User: A lone tryptophan sits among the loops, strands and helices of a site on endoribonuclease L-PSP from Pseudomonadota. What makes a nanobody better against this surface?

The target is MSQITRIGTTARWSDVVIHNGTLYVVEVPATLEADLQSQTREVLTSLTRLLEENGSGVDKIVMATIYLKEIGDIAAFNELWDAWLPAGTAPVRCCVQARLAHDDYKVEIQLTAAV

The starting nanobody is QVQLQESGGGLVQPGGSLRLSCAASGFTFSYAVEYWVRQAPEKGLEWVSTILVFAGVTYYKDSVKGRFTVSRDNAKNTLYLQMNSLKPEDAAQYYCARSERTDGWRTYRGQGTQVTVSS

The predicted pose of the binder on its target:
């Protein structure tokens, strides 16, 4: 019987959930006034820490869903995303425009990764 | 309750330097992002610089990169902004902010300190 590990759990969400060797994480930016590029760097840095602290890594991401407030920002996002990934490790990926839970979120990223 | 108090603003000539401080209290959790924003008259808030407290990583708005340095003294719970080579366009009310990872990101902002750049 595999255990569900929950990290950073509130009444409404957990920061990280691990089950059956799979890690699930979602991250949003904290610096609401920052531009898309700065928010993306912040989110990617936070995701790196969350993955590595929990037995995973950027090279172990299997699926990514990226929500952008403005789809016109995708080229700027991709520049940072492509530089973040180790060569040959890109996950399956979906990148879409969405109205996010806070008007000042310019990016939100959901990842599934191997542990 | 998180409380933030800025200091170190003042009048300086173009090319001069100032160091802003933001004394923080009322928290026990270090999973946080701290940052500086500024507001010139009749303008919106403009992001200046961020430190990811949880990772020790810093970012800057392009227009201040190389001139401004954000740093933190963890023992004193104080955020700093060293501003060198100040320009007239840097004149603004500067606010520090702290976002904590609790039930999502919760953001607190101080009252601000005025920076004036003129000859």
């Amino acid at each position: 019987m595999s255990q569900i590990t929950r990290i950073g759990t509130t009444a409404r969400w957990s920061d990280v959930v691990i089950h059956n060797g799979t890690l699930y994480v979602v991250e949003v930016p904290a610096t609401l006034e920052a531009d898309l590029q700065s928010q993306t760097r912040e989110v990617l840095t936070s995701l790196t820490r969350l993955l590595e602290e929990n037995g995973s890594g950027v090279d172990k991401i299997v699926m990514a869903t990226i929500y952008l407030k403005e789809i016109g920002d995708i080229a700027a996002f991709n520049e940072l995303w492509d530089a973040w990934l180790p060569a040959g490790t890109a996950p399956v990926r979906c990148c879409v425009q969405a109205r996010l839970a806070h008007d000042d979120y310019k990016v939100e990223i959901q990842l599934t990764a191997a542990v | 309750q998180v409380q933030l108090q800025e200091s170190g603003g003042g009048l300086v000539q173009p090319g001069g330097s100032l160091r802003l401080s933001c004394a923080a209290s009322g928290f026990t959790f270090s999973y946080a992002v701290e940052y500086w924003v500024r507001q010139a008259p009749e303008k919106g808030l403009e992001w200046v610089s961020t430190i990811l407290v949880f990772a020790g990583v810093t970012y800057y708005k392009d227009s201040v990169k190389g001139r401004f340095t954000v740093s933190r003294d963890n023992a004193k719970n104080t955020l700093y902004l060293q501003m060198n080579s100040l320009k007239p366009e840097d004149a603004a009310q500067y606010y520090c902010a702290r976002s904590e990872r609790t039930d999502g990101w919760r953001t607190y902002r101080g009252q601000g300190t005025q920076v004036t750049v003129s000859s």

Advisor: Every structure and outcome here is computed by a model, and none is measured. Numbering is sequential along each chain, with no antibody scheme. Substitutions are always in the binder, and each mutant builds on the running best, initially the starting nanobody.

User: What does Trp105Tyr do in CDR3?

Advisor: Trp105 hydrogen-bonds to the backbone of target Val28 and rests against Ala30. The mutant ranks lower. Tyrosine meets target Trp13, Val28 and the target's own Tyr105, but lacks the backbone bond, a likely cause. Nearby CDR3 contacts with target Asp15 and Thr10 also disappear.

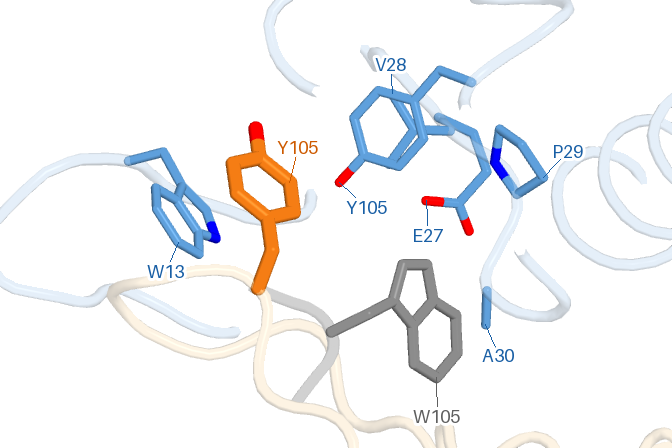
Trp105Tyr, old side chain gray and new orange, with target Trp13, Val28, Ala30 and Tyr105 in blue. Here and below, any dashes link polar atoms that lie close in one sampled model; the description keeps to bonds found in a majority of the models.

User: And Phe54Asp/Trp105Val?

Advisor: Phe54 in CDR2 lies against target Ser46 and Arg49, while Trp105 holds target Val28 and Ala30. The predicted loss is large. Asp54 forms a salt bridge with Arg49, and Val105 touches target Leu32 and Tyr105. The bridge apparently cannot make up for the missing aromatic rings, though the substitutions' effects cannot be separated.

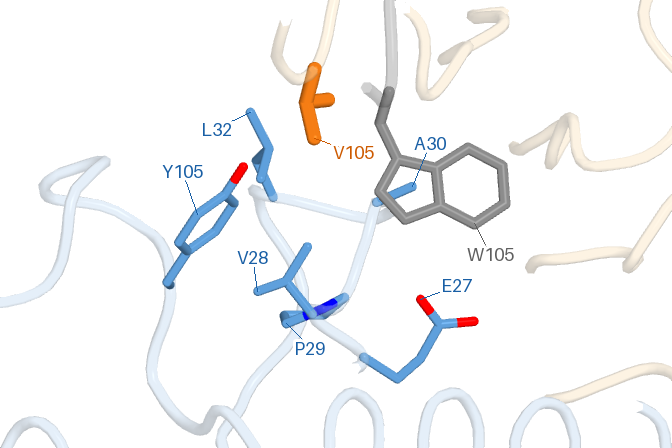
Trp105Val with target Val28, Ala30, Leu32 and Tyr105.

User: How about Tyr35Ile/Thr50Asp?

Advisor: Tyr35 in CDR1 contacts target Thr31 and Glu33, hydrogen-bonding to the latter, and Thr50 in CDR2 grazes Thr31. The pair is computed to be unfavorable. Ile35 keeps only Thr31, and Asp50 sits near target Glu42. Either lost contact or repulsion between the acids could be responsible.

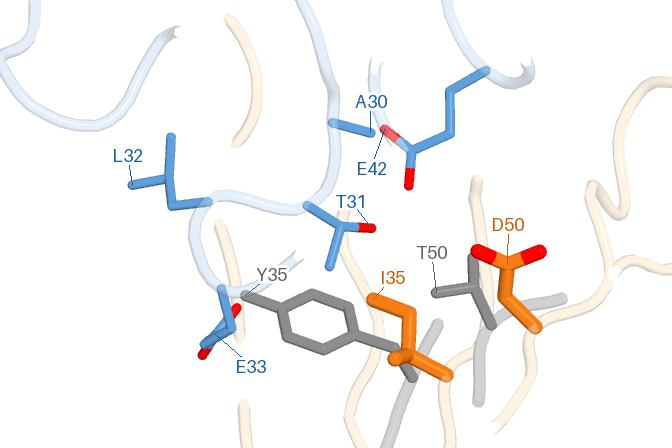
Tyr35Ile/Thr50Asp with target Thr31, Glu33 and Glu42.

User: What happens with Val33Leu/Thr50Glu?

Advisor: Val33 in CDR1 nestles against target Ala30 and Glu42, and Thr50 just reaches target Thr31. This mutant ranks lower. Leucine keeps valine's partners, while Glu50 again puts an acid beside Glu42. Repulsion is plausible, although neither acid at position 50 appears alone.

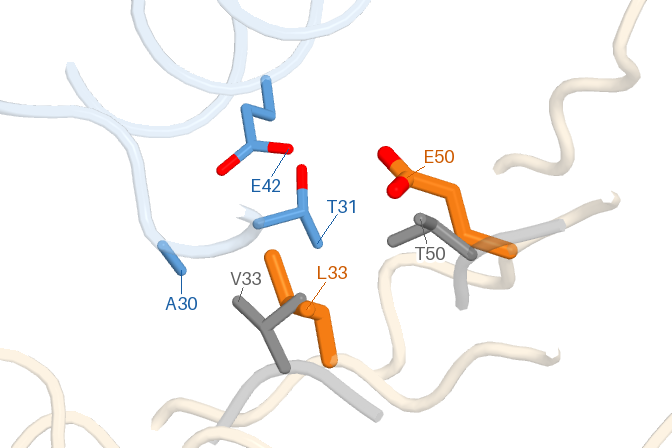
Val33Leu/Thr50Glu with target Ala30, Thr31 and Glu42.

User: What about Asp103Glu?

Advisor: Asp103 in CDR3 leans on Thr10 in a target loop. The substitution is a predicted gain and enters the running best. Glutamate has the same charge and the same partner. Its extra reach may allow an easier fit, but the contacts do not explain the gain.

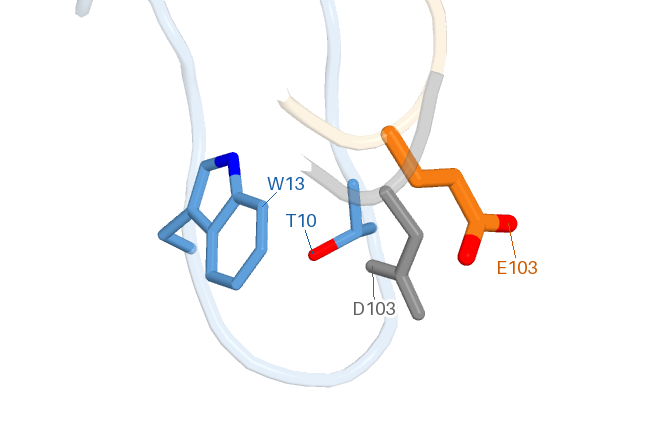
Asp103Glu with target Thr10 and Trp13.

User: And Val57Ser/Ser99Ala?

Advisor: Val57 in CDR2 has no lasting contact with the target, and Ser99 in CDR3 brushes target Ala30. The mutant ranks higher, so both substitutions carry forward. Ser57 stays free and Ala99 still only skims Ala30, leaving it unclear which one helps, or why.

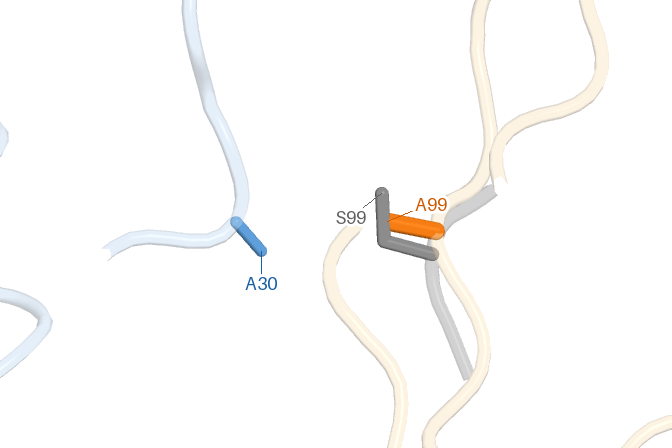
Ser99Ala beside target Ala30.

User: What does Tyr59Asp do?

Advisor: Tyr59 in CDR2 lies against Arg41 on a target helix. The substitution is computed to be favorable and joins the running best. Asp59 forms a salt bridge with Arg41, and it touches and hydrogen-bonds to target Ser38. A short acid probably suits this spot because it complements both the positive charge and the neighboring hydroxyl.

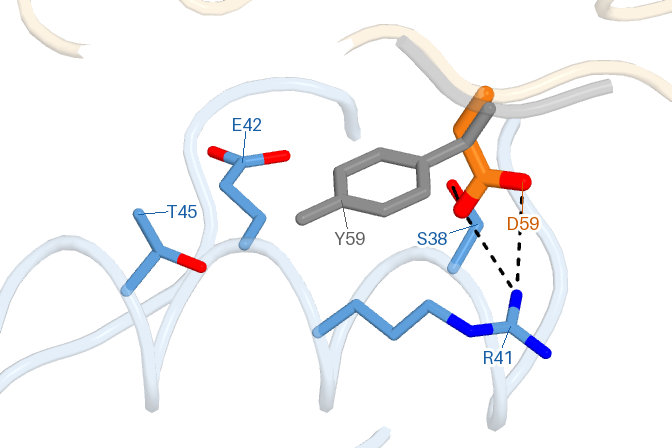
Tyr59Asp with target Ser38, Arg41, Glu42 and Thr45.

User: How does Arg101Asn/Trp105Met fare?

Advisor: Arg101 in CDR3 makes salt bridges with target Asp15 and Glu27. Trp105 bonds to the backbone of target Val28 and rests on that residue and Ala30. The mutant ranks far lower. Asn101 hardly reaches target Trp13 and Asp15, Met105 keeps only Ala30, and binder Glu103 leaves target Thr10. Losing charge pairing and the backbone bond together probably loosens CDR3.

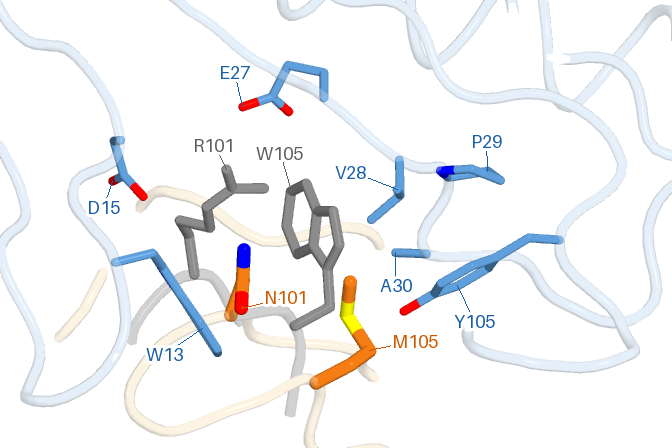
Arg101Asn/Trp105Met with target Trp13, Asp15, Glu27, Val28 and Ala30.

User: What about Thr50Ala/Thr107Leu?

Advisor: Thr50 makes glancing contact with target Thr31, as CDR3's Thr107 does with target Ala30. The result is a large predicted loss. Ala50 has no stable partner, Leu107 still grazes Ala30, and binder Val33 comes away from Ala30. These modest changes do not readily explain so large an effect.

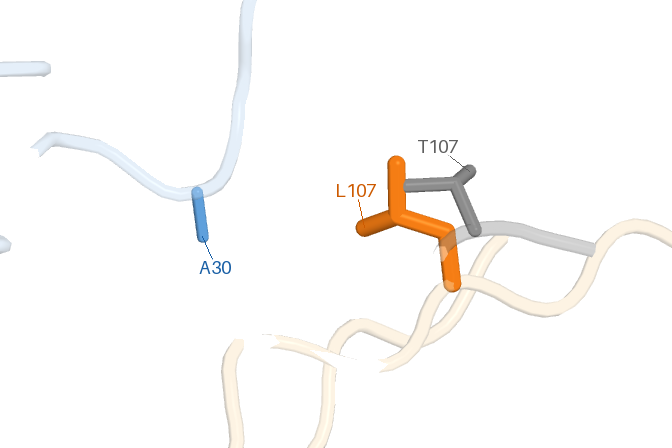
Thr107Leu beside target Ala30.

User: And Arg101Gln?

Advisor: Arg101 pairs with the target acids Asp15 and Glu27. Replacing it is computed to be unfavorable. Glutamine hydrogen-bonds to Glu27, but a neutral amide cannot form salt bridges, which suggests that the charge matters.

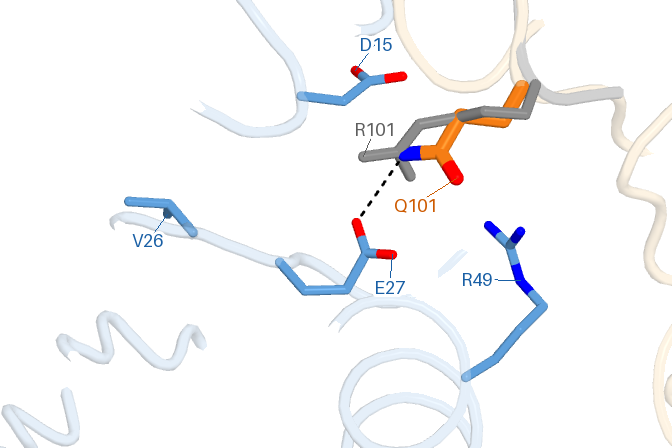
Arg101Gln with target Asp15, Val26, Glu27 and Arg49.

User: What happens with Tyr31Asp/Trp105Tyr?

Advisor: Tyr31 in CDR1 hydrogen-bonds to target Ser46, and Trp105 engages target Val28 and Ala30. The pair ranks lower. Asp31 forms a salt bridge with target Arg49 but approaches the like-charged Asp15. The new tyrosine touches target Trp13 and Val28 without the backbone bond, and binder Glu103 loses target Thr10. Either substitution could contribute.

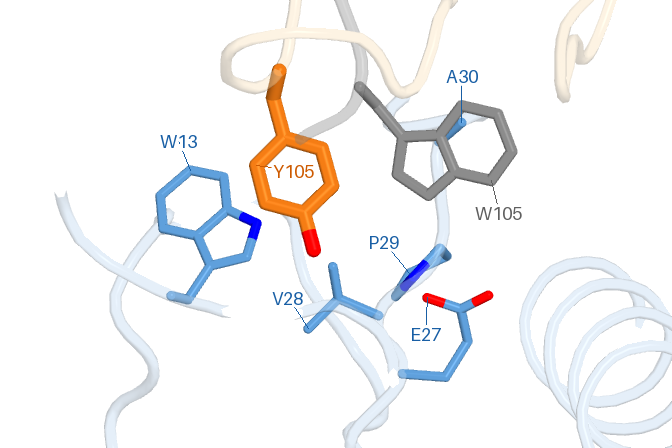
Trp105Tyr with target Trp13, Val28 and Ala30.

User: What does Trp105Tyr do alone on this running best?

Advisor: Trp105 sits against target Val28 and Ala30, bonded to the Val28 backbone. The substitution is again a predicted loss. Tyrosine keeps both neighbors but hydrogen-bonds to target Glu27 instead. An aromatic ring seems insufficient without the indole NH placed to meet the backbone.

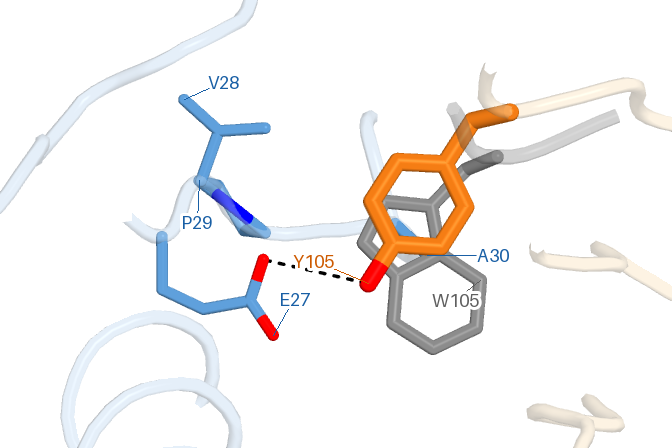
Trp105Tyr with target Glu27, Val28 and Ala30.

User: And Tyr31Asp alone?

Advisor: Tyr31 shares a hydrogen bond with target Ser46. The mutant ranks about level, and the running best keeps tyrosine. Asp31 forms a salt bridge with target Arg49, while binder Arg101 trades its bridge to target Asp15 for a hydrogen bond to Ser46. These exchanges may cancel, pointing to Trp105Tyr as the costly part of the earlier pair.

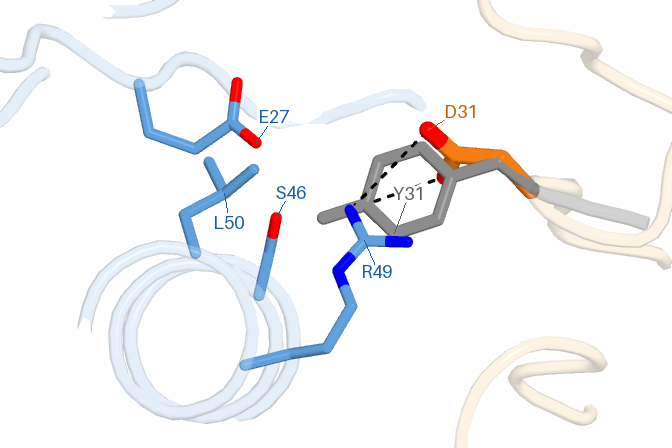
Tyr31Asp with target Glu27, Ser46 and Arg49.

User: How about Asp59Ser?

Advisor: Asp59 hydrogen-bonds to target Ser38 and pairs with Arg41. Serine is computed to be unfavorable. It retains the hydrogen bond but loses the salt bridge and the close fit against Ser38. Since aspartate outranks both tyrosine and serine, charge is probably its advantage, more than small size.

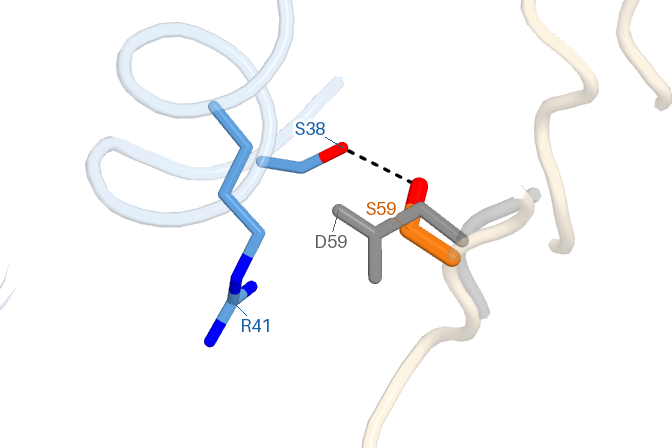
Asp59Ser with target Ser38 and Arg41.

User: What does Trp105Ile do?

Advisor: Trp105 covers target Val28 and Ala30 and supplies the backbone bond. Isoleucine ranks lower. It contacts target Ala30 and Tyr105, but its side chain cannot hydrogen-bond. Binder Arg101 takes up the Val28 backbone while releasing target Asp15, and CDR1 loses contacts with target Ser46 and Ala30. The cost appears to spread beyond one position.

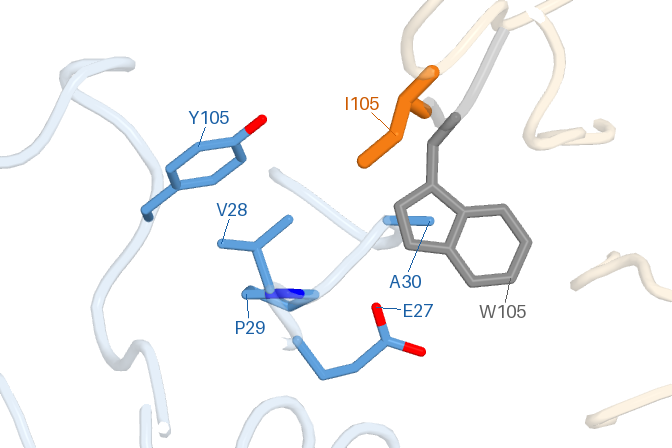
Trp105Ile with target Val28, Ala30 and Tyr105.

User: And Tyr35Asp/Glu103Asp?

Advisor: Tyr35 rests on target Thr31, and Glu103 on target Thr10. Together the substitutions bring a large predicted loss. Both contacts persist, but Asp35 lies near the negative charge of target Glu33. That repulsion probably adds to the cost of undoing the earlier gain at position 103.

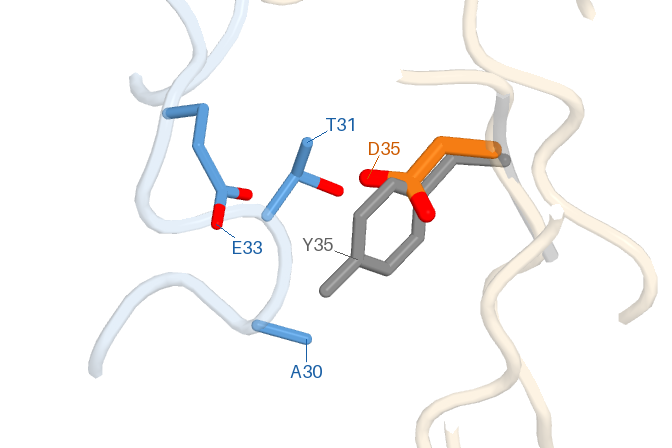
Tyr35Asp with target Ala30, Thr31 and Glu33.

User: How does Trp105Leu fare?

Advisor: Trp105 lies along target Val28 and Ala30, hydrogen-bonded to the backbone. Leucine is computed to be unfavorable. It touches target Ala30 and Leu32, binder Ala99 settles against Ala30, and binder Tyr31 loses target Ser46. Hydrophobic contact again seems unable to replace the backbone bond.

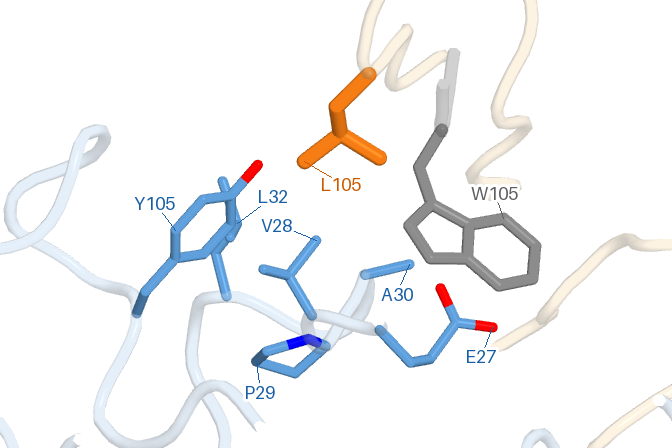
Trp105Leu with target Val28, Ala30 and Leu32.

User: What about Tyr35His/Phe54Ser?

Advisor: Tyr35 touches target Thr31. Phe54 spans target Thr45, Ser46 and Arg49, and its backbone hydrogen-bonds to Arg49. The mutant ranks far lower. His35 keeps Thr31, but Ser54 makes no lasting contact, the nanobody shifts on the target, and binder Tyr31 loses Ser46. Removing the phenyl ring is a plausible cause, though histidine may contribute.

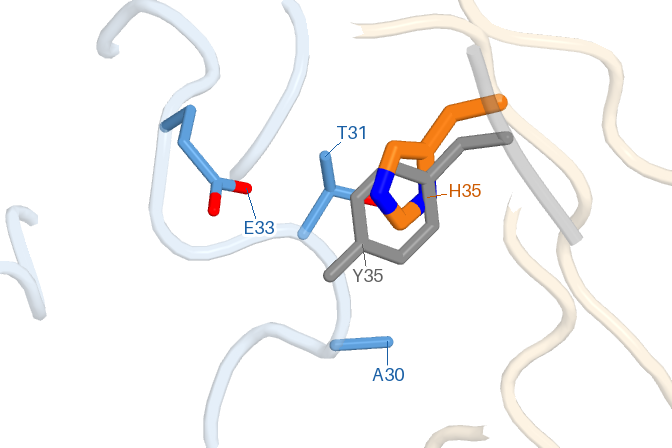
Tyr35His with target Ala30, Thr31 and Glu33.

User: And Arg101Ile?

Advisor: Arg101 bridges target Asp15 and Glu27. The predicted loss is large. Isoleucine scarcely reaches either acid and offers neither charge nor a side-chain hydrogen bond, which may be why it costs more than glutamine.

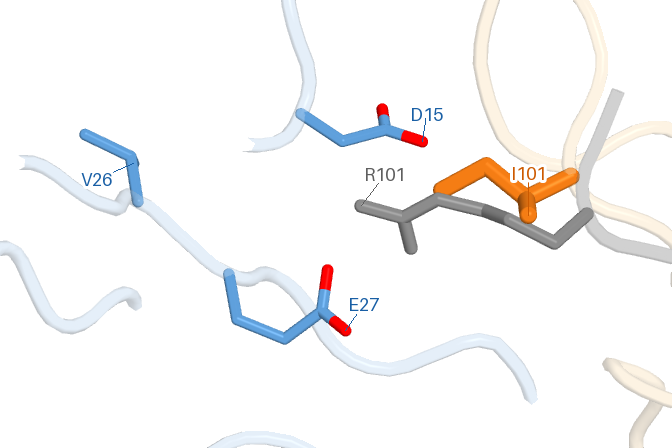
Arg101Ile with target Asp15, Val26 and Glu27.

User: Which design is best overall?

Advisor: The nanobody carrying Val57Ser/Tyr59Asp/Ser99Ala/Asp103Glu ranks far higher than the start, and its interface is predicted with confidence.

Its sequence is QVQLQESGGGLVQPGGSLRLSCAASGFTFSYAVEYWVRQAPEKGLEWVSTILVFAGSTDYKDSVKGRFTVSRDNAKNTLYLQMNSLKPEDAAQYYCARAERTEGWRTYRGQGTQVTVSS

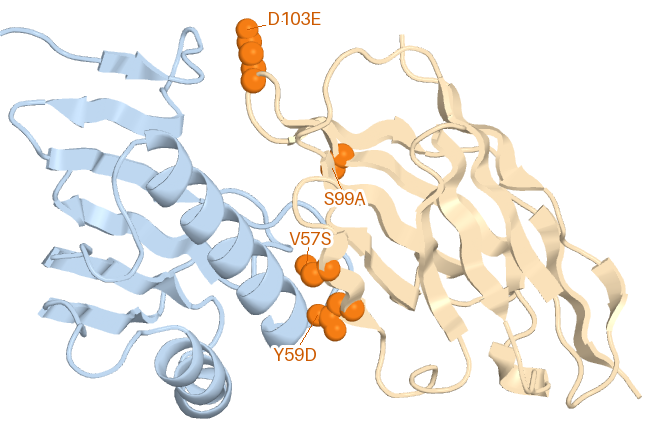
The final complex, target pale blue and binder pale orange, with side chains that differ from the start as orange spheres.

User: What does this target want from a binder?

Advisor: The predictions favor matched charges: binder Arg101 against target Asp15 and Glu27, and binder Asp59 against target Arg41 and Ser38. At binder position 105 they favor tryptophan, which bonds to the backbone of target Val28 as none of its tried replacements does. At 103 they prefer glutamate to aspartate.

Evidence from paired substitutions is less direct, but it supports keeping binder Phe54 on the target helix, Tyr35 beside target Thr31, and the binder pairs Thr50 with Thr107 and Ser57 with Ala99. Binder Val33, Val37, Trp47 and Leu52 fill out the modelled interface, though none is varied alone. Position 31 accepts tyrosine or aspartate.

The predictions argue against neutral residues at 59 and 101, smaller side chains at 105, and probably small polar ones at 54. Acids at binder positions 35 and 50 also look best avoided, since they face target Glu33 and Glu42.